Researcher: Which surface of the target, a DUF433 domain-containing protein from Halobacteria, does this antibody Fv cover?

The target: MTIVADEDILGGEPRVEGTRIGVRHIAGKVVSGGQTPAYVADQYDISLASVYEALSYYYANLEEMKGFERENAEAFERVHDDGLQPKEPVS

The starting Fv: VH: QVQLQQPGTDLVKPGASVKLSCKASGYTNPFFVIHWVKQRPGQGLEWIGNILLLFDGTNQNEKFKNKATLTVDKSSSTAYMHLSSLTSEDSAVYYCAIAIEGYLYWGQGTTLTVSS VL: DIVMTQSQKFMSTSVGDRVSVTCKASQNIDNDLAWYQQKPGQSPKALIYSASTRASGVPDRFTGSGSGTDFTLTISDVQSEDLTEYFCEQDYSGFITFGGGTKLEIK

Structure prediction before any mutation:
């Protein structure tokens, strides 16, 4: 189980290898949302080990994780400056 | 039934430090995330940070980086927040809260008064 | 930081009315949005989580809607006990922020 980053996937955010599931989003569900690692593993169809690996990465790299929040906001503004608005919720 | 026990009040002098406690009980999930939130009179809610007991991991609002230190005593299921160099701006209600299924379950808060 | 904006600080309504409280995020937060009610002198209590799911014991007159950046708490058939303060909260990435609050007052 490996945490990887690739600029073409999630804007380069760390993710669970072989998925589009970001470390930051796993941490959001567990750390902020209080969902158990097992529940998150089941919901994302990934191993429990991958969830714990993501949590370990998150806490080891908090400044990096915060930096991606800023980058996401800038990317979001560019999409909405084009007049594009999400018309359907993404799940 | 989850319960979060906080002392109701604490009175301290400017320049001092204080350690606020939050004891969790009635919780069977081995995974504990305790959040701390500040609310000054007539003001909104400010998230201070949280601590995840399993990894002993903390996230913290940058505004409180040099003001608050979050710790936990795993044997007593008690979270602590240490506030340093107190001023009148630190007079507030301080809540602890536990994250459950996507939302916060709140303690009753500790009213901290910093008075000369 | 993800900024959560509640543009109406005060809203006037009457018992029996339908009222909507809005909350806007400064970036996409998917559905990671909760609504809290806070009565004077009390701690906040959860109403809605995941944008639209009612917390246990919350009356069905409270509904949440929206996703992405624009979120709404709707109270149908407003009761006198509902005339209090409401906060939105995001938990998208482990760093929490709250909206500034909306106080619902008698008209």
């Amino acid at each position: 189980m490996t945490i990887v980053a690739d600029e073409d996937i999630l804007g380069g955010e760390p993710r669970v290898e072989g998925t589009r599931i970001g470390v930051r989003h796993i941490a959001g569900k567990v750390v902020s949302g209080g969902q158990t690692p097992a529940y998150v593993a089941d919901q994302y169809d990934i191993s429990l080990a991958s969830v714990y690996e993501a949590l370990s990465y998150y806490y080891a790299n908090l400044e990096e994780m915060k930096g991606f929040e800023r980058e996401n906001a800038e990317a979001f503004e560019r999409v909405h400056d084009d007049g594009l608005q999400p018309k359907e919720p993404v799940s | 039934q989850v319960q979060l026990q906080q002392p109701g009040t604490d009175l301290v002098k400017p320049g001092a430090s204080v350690k606020l406690s939050c004891k969790a009980s009635g919780y069977t999930n081995p995974f504990f995330v305790i959040h701390w939130v500040k609310q000054r009179p007539g003001q909104g809610l400010e998230w201070i940070g949280n601590i995840l007991l399993l990894f002993d991991g903390t996230n913290q609002n940058e505004k409180f980086k040099n003001k608050a230190t979050l710790t936990v005593d795993k044997s007593s299921s008690t979270a602590y927040m240490h506030l340093s160099s107190l001023t009148s701006e630190d007079s507030a209600v301080y809540y602890c809260a536990i994250a459950i299924e996507g939302y916060l379950y709140w303690g009753q808060g500790t009213t901290l008064t910093v008075s000369s | 930081d993800i900024v959560m904006t509640q543009s109406q600080k005060f809203m006037s309504t009457s018992v029996g009315d339908r009222v909507s409280v809005t909350c806007k995020a400064s970036q996409n937060i998917d559905n990671d949005l909760a609504w809290y009610q806070q009565k004077p002198g009390q701690s906040p209590k959860a109403l809605i989580y995941s944008a639209s799911t009612r917390a246990s014991g919350v009356p069905d007159r409270f509904t949440g809607s929206g996703s992405g950046t624009d979120f709404t708490l709707t109270i149908s058939d407003v009761q006198s006990e509902d005339l209090t303060e409401y906060f939105c909260e995001q938990d998208y990435s482990g760093f929490i922020t709250f909206g500034g609050g909306t106080k619902l007052e008698i008209k």

Modeller: A mostly helical face with a short loop. All structures and outcomes here are computed predictions, with no binding measurements behind them. Numbering runs sequentially along each chain. Binder residues are marked heavy or light; the rest are the target's.

Researcher: What's the predicted outcome of the first step, heavy N59E with light D91T?

Modeller: A large improvement, making this the parent, the design that further mutations build on. Heavy E59 keeps the hydrogen bond to Y58, and its longer side chain also lies against Y58, Y59 and L62. Light T91 sheds a charge and still touches S32. Either mutation could be responsible.

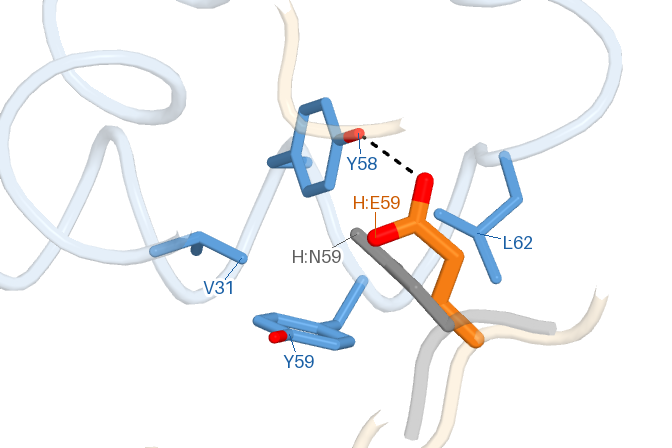
Heavy N59E near V31, Y58, Y59 and L62, with the old side chain gray, the new orange and target residues blue. Only one of the repeated predictions is pictured each time, with dashes for its possible hydrogen bonds; the text follows the consensus of the predictions, so the two can differ.

Researcher: Is the variant with heavy L54H, light Y92F and light G94H predicted to bind more strongly?

Modeller: No, more weakly. Light H94 adds hydrogen bonds to S32 and Y58, and light F92 remains peripheral, but heavy H54 loses leucine's contact with Y52. That nonpolar packing may matter more than the new bonds.

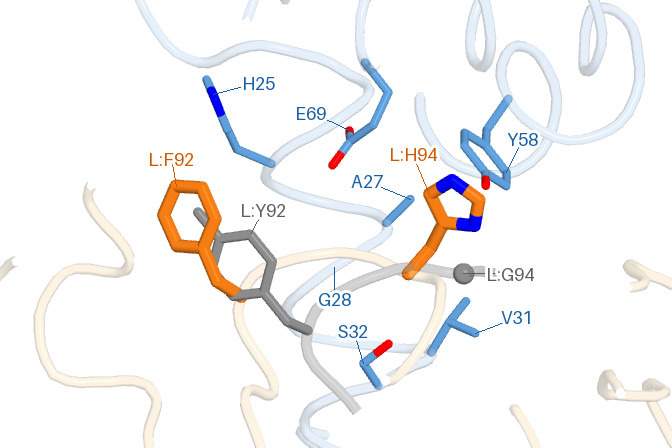
Light G94H and Y92F near target H25, G28, S32 and Y58.

Researcher: Sort heavy V33F with heavy E59N: stronger, weaker or unchanged?

Modeller: Much weaker, as modelled. The ring reaches beyond V31 to V30 and Y59, but heavy L52 leaves Y59 and heavy F55 leaves L55. Restoring asparagine also gives up the glutamate's packing.

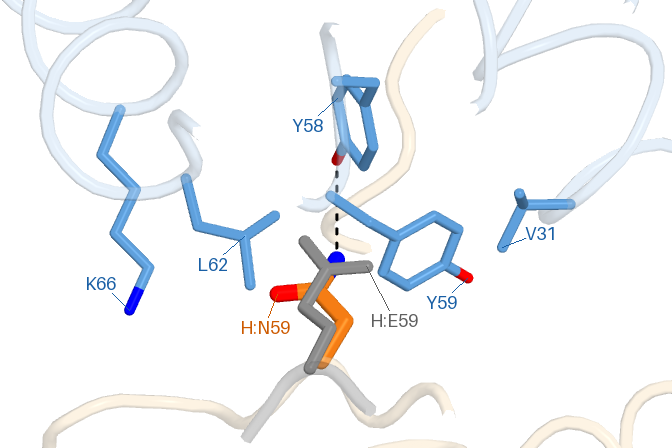
Heavy E59N near target Y58, Y59 and L62.

Researcher: Do heavy V33W and heavy G102L make a better or worse binder?

Modeller: A far worse one in the prediction. The leucine adds contact with G33 and Q35. The tryptophan hydrogen-bonds to Y59, but heavy N50, L52 and F55 all lose contacts, suggesting that it crowds their loop, CDR-H2.

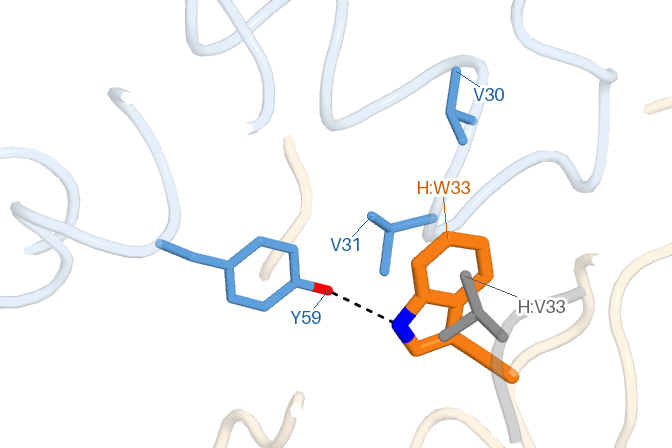
Heavy V33W near target V30, V31 and Y59.

Researcher: Is heavy G57E with light F95V and light I96R predicted to be better?

Modeller: No, far worse. In the parent, heavy G57 grazes Y59, light F95 rests on K66 and light I96 on S32. The variant cannot be placed reliably, so its contacts offer no explanation.

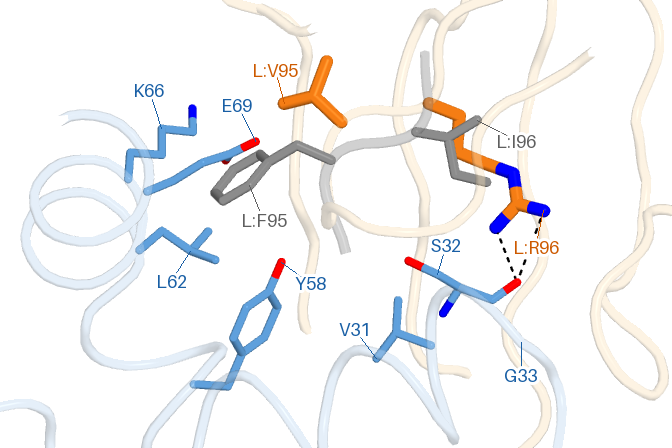
Light I96R and F95V with target S32, Y58 and K66.

Researcher: What comes of heavy V33Y with heavy G102T?

Modeller: A large reduction in predicted binding. Threonine keeps the backbone bond to G33, while tyrosine bonds to Y59 and the same CDR-H2 contacts vanish. All three aromatics at heavy 33 seem to displace their neighbours, though none appears alone.

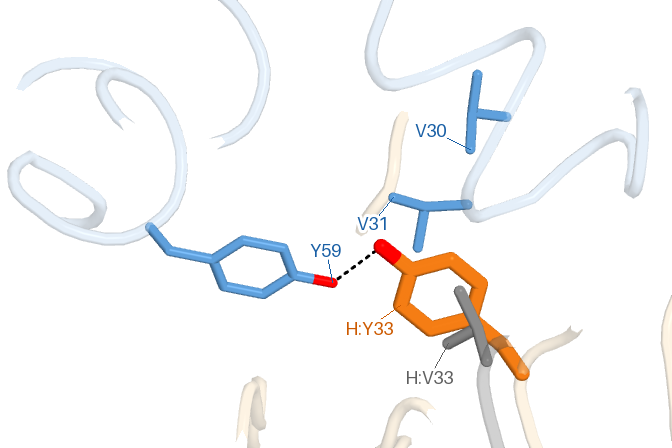
Heavy V33Y near target V30, V31 and Y59.

Researcher: Are heavy E101F and heavy G102T expected to strengthen binding?

Modeller: No, to weaken it greatly. Where glutamate only skims G33 and G34, phenylalanine makes backbone bonds to both and meets Q35 and Y39. Threonine retains its G33 bond. These contacts don't explain the drop.

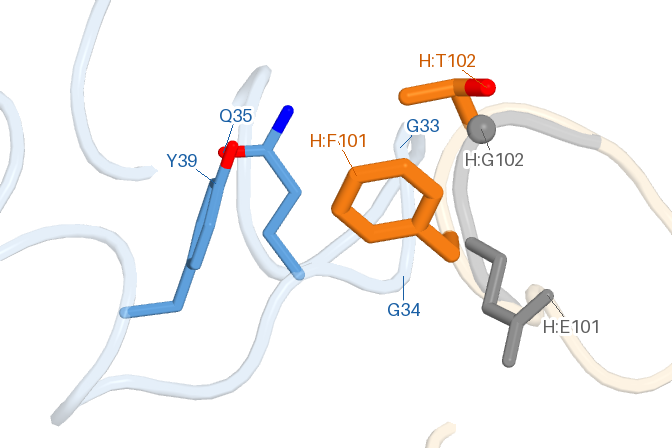
Heavy E101F and G102T near target G33, G34, Q35 and Y39.

Researcher: Stronger, weaker or unchanged for heavy G57E, light T91N and light F95V?

Modeller: Much weaker by prediction, with no dependable placement to show what happens at Y59, S32 or K66. Both variants this uncertain share heavy G57E and light F95V, which casts suspicion on that pair.

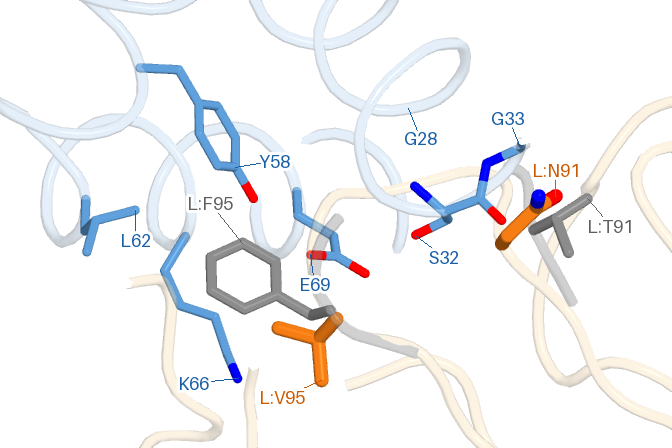
Light T91N and F95V, laid onto the parent's pose, with target S32, Y58 and K66.

Researcher: Is the binder better or worse with heavy F31V and light G94P?

Modeller: Predicted better, and this becomes the parent. Heavy V31 keeps P37 and Y52 and adds V30 and L55. Where glycine hardly reaches the target, light P94 nestles against A27, G28, V31 and Y58, with a backbone bond to S32. Proline may also stiffen its loop.

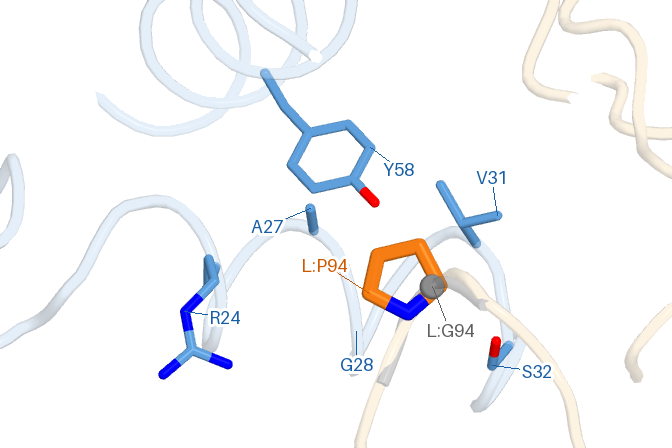
Light G94P near target A27, G28, V31, S32 and Y58.

Researcher: Does heavy E59W with light T91Q and light Y92R give the better predicted binder?

Modeller: No, a far worse one. Tryptophan reaches K66 but forfeits the hydrogen bond to Y58, and arginine touches H25 without tyrosine's bond to it. Glutamine adds G33. The extra contact apparently cannot replace those polar bonds.

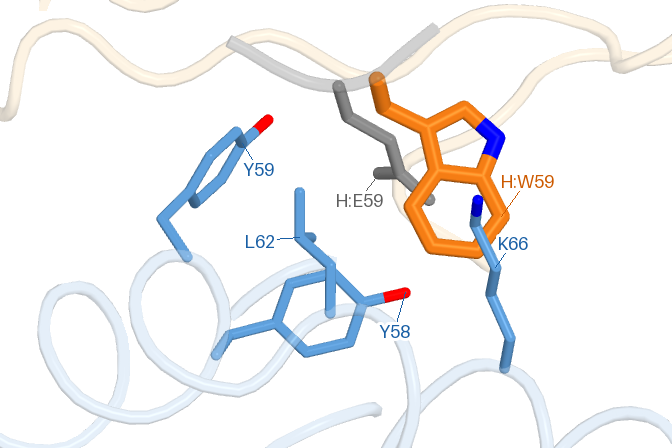
Heavy E59W near target Y58, L62 and K66.

Researcher: What's the outcome of heavy F55K, heavy A99Y and light F95N?

Modeller: A large drop in computed binding. Replacing the phenylalanines removes packing against L55, S56 and K66, while tyrosine puts bulk beside S32 and G33. The binder shifts, plausibly from both lost support and crowding.

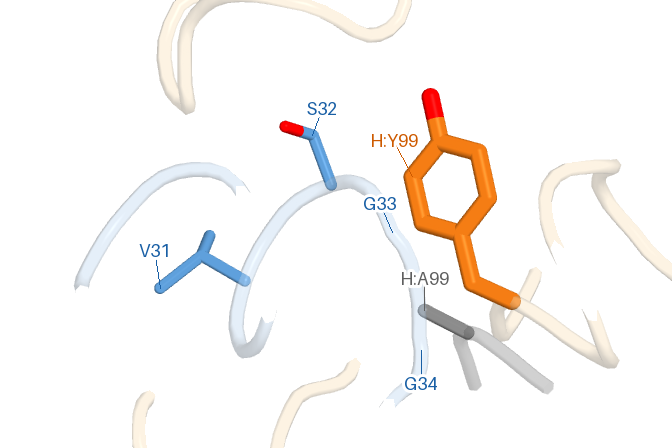
Heavy A99Y near target V31, S32, G33 and G34.

Researcher: Is heavy F32L with heavy E101Y predicted to bind more strongly?

Modeller: No, it appears comparable, so the parent stays. Neither residue at heavy 32 holds a steady contact. Heavy Y101 keeps the backbone bonds to G33 and G34 and adds Q35 and Y39, without evident benefit. Since a ring is tolerated here, heavy G102T looks the likelier cause of the earlier drop with heavy E101F.

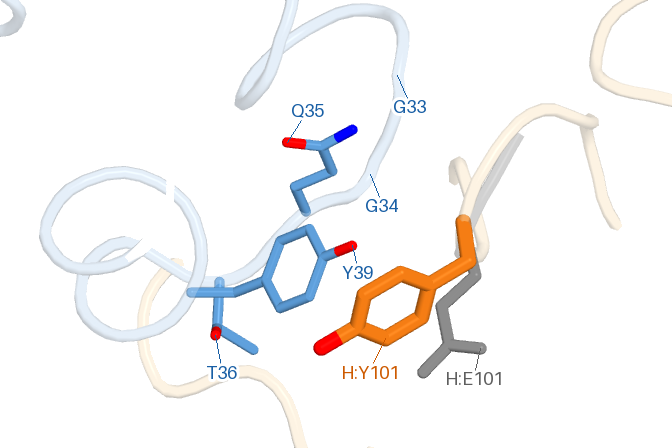
Heavy E101Y near target G33, G34, Q35 and Y39.

Researcher: Where does heavy E59W with light Q27T fall: stronger, weaker or unchanged?

Modeller: Weaker, as predicted. Tryptophan again loses the Y58 hydrogen bond. The shorter light T27 still touches A73 and F76 but no longer bonds to the A73 backbone. Either loss could contribute.

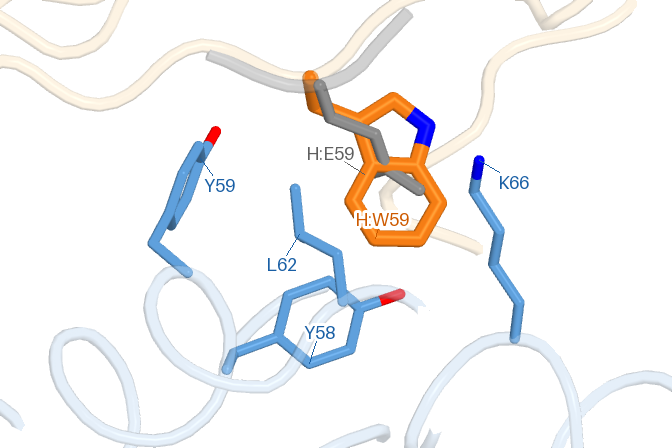
Heavy E59W near target Y58, Y59, L62 and K66.

Researcher: Better or worse with heavy N29F and light P94G?

Modeller: Far worse in the model. Heavy F29 loses asparagine's contact with T36. Light G94 keeps the S32 bond but none of proline's packing, which supports a role for proline without isolating it.

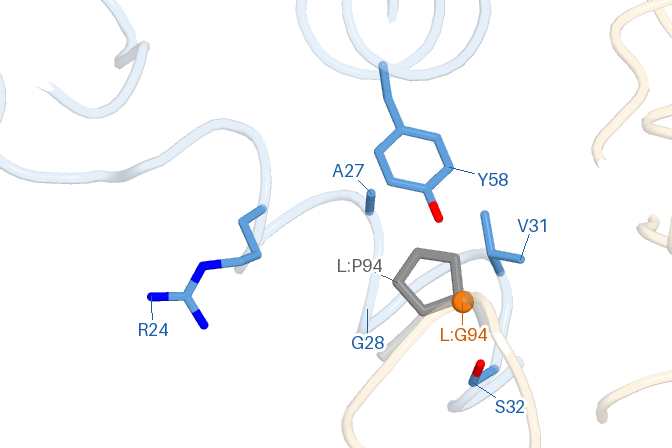
Light P94G near target A27, G28, V31 and Y58.

Researcher: Is light S93G with light I96K predicted to beat the parent?

Modeller: No, it is predicted worse. Glycine drops serine's bond to E69. Lysine adds hydrogen bonds to S32, but heavy A99 and light T91 lose touch with that residue. Holding a charge in this enclosed spot may be costly.

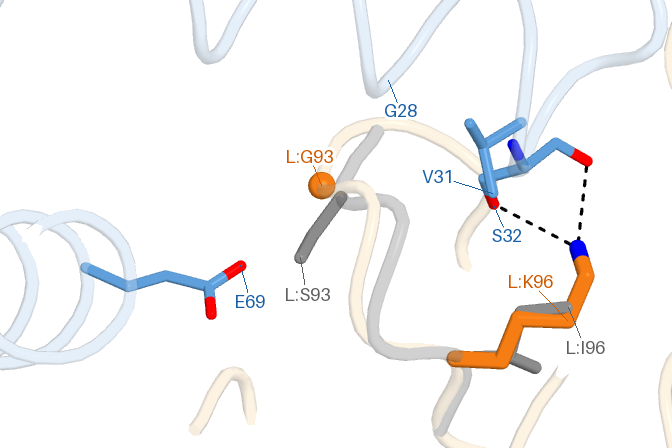
Light S93G and I96K near target S32 and E69.

Researcher: What do heavy N29G and heavy G57S do to binding?

Modeller: No meaningful shift is predicted, and neither is kept. Heavy G29 gives up T36, while heavy S57 settles against Y59, which glycine only brushes. Gains and losses may cancel.

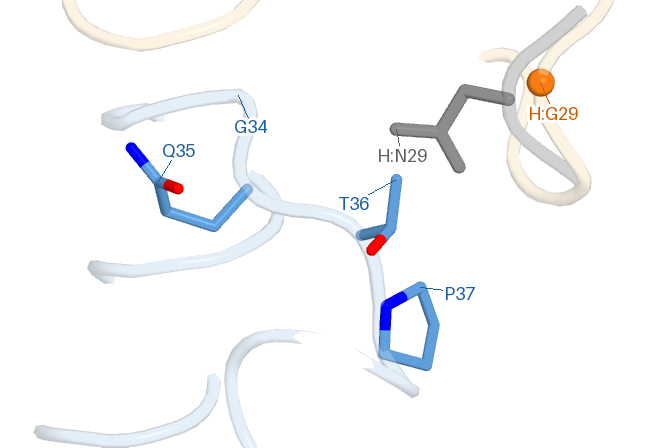
Heavy N29G near target Q35, T36 and P37.

Researcher: Are heavy F32L, heavy E101Y and light S93A predicted to strengthen binding?

Modeller: Yes, and they form the new parent. Heavy L32 again makes no steady contact, and heavy Y101 meets Q35 and Y39. That pair alone is neutral, so light S93A makes the difference in this setting. Alanine keeps the backbone bond to S32 and releases E69, perhaps freeing it for its new contacts with light Q27 and light F95. Heavy E62 also gains a salt bridge to K66.

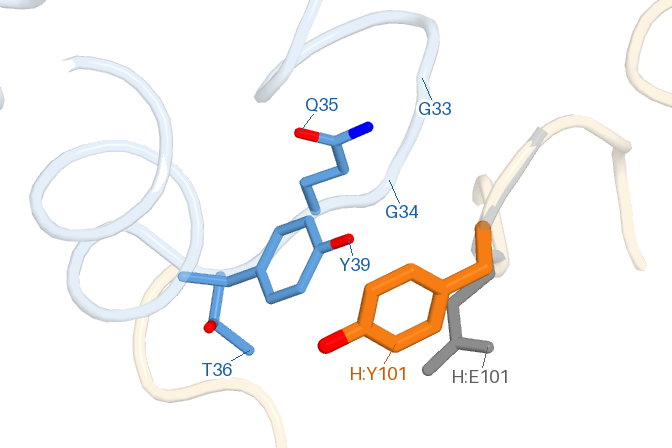
Heavy E101Y near target G33, Q35 and Y39.

Researcher: Sort heavy N29Y, heavy A99N and light A93H: stronger, weaker or unchanged?

Modeller: Much weaker, by prediction. Heavy N99 bonds to the backbone of V31 and S32, and light H93 reaches R24 and E69. However, heavy Y29 loses T36, and heavy V31 leaves V30, P37 and Y52. The larger residues may pry that edge away.

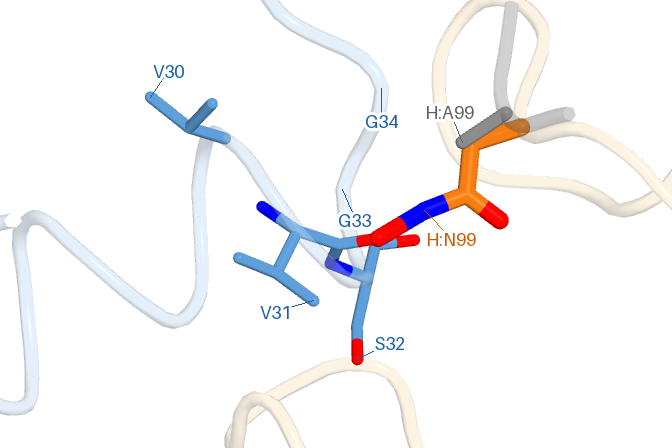
Heavy A99N near target V31, S32 and G34.

Researcher: Which design is best overall?

Modeller: The one carrying heavy F31V, F32L, N59E and E101Y with light D91T, S93A and G94P. It is predicted to bind far better than the start, with a confidently modelled interface.

Its sequence: VH: QVQLQQPGTDLVKPGASVKLSCKASGYTNPVLVIHWVKQRPGQGLEWIGNILLLFDGTEQNEKFKNKATLTVDKSSSTAYMHLSSLTSEDSAVYYCAIAIYGYLYWGQGTTLTVSS VL: DIVMTQSQKFMSTSVGDRVSVTCKASQNIDNDLAWYQQKPGQSPKALIYSASTRASGVPDRFTGSGSGTDFTLTISDVQSEDLTEYFCEQTYAPFITFGGGTKLEIK

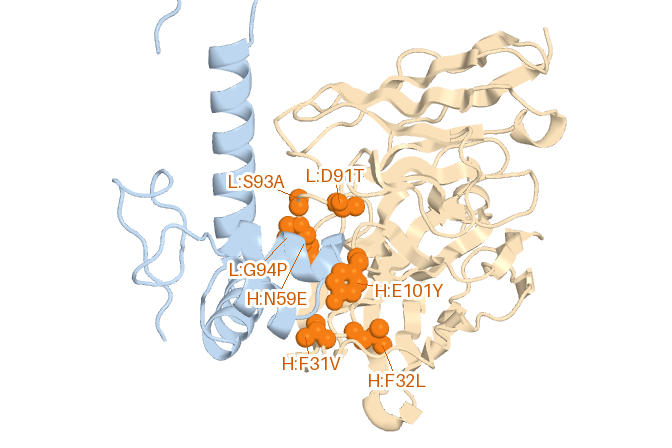
The final complex, target pale blue and binder pale orange, with side chains that differ from the start as orange spheres.

Researcher: What does this target want from a binder?

Modeller: The predictions favor compact residues around target V31 to G33: valine at heavy 33, alanine at heavy 99 and light 93, glycine at heavy 102, threonine at light 91 and proline at light 94. This stretch is held by close fit and backbone hydrogen bonds.

Around it, they favor nonpolar side chains: heavy V31 against V30, P37 and Y52, heavy L52 on Y59, heavy L54 on Y52, heavy F55 on L55 and light F95 by E69. Polar partners complete the interface, with heavy E59 bonding to Y58, light Q27 to E69, and the acidic light D32 and heavy E62 pairing with K29 and K66.

They disfavor aromatics at heavy 29, 33 and 59, larger residues at heavy 99 and 102, and positive charge at light 96, though all of that evidence comes from combined mutations. A new contact seldom appears to help when its neighbours lose theirs.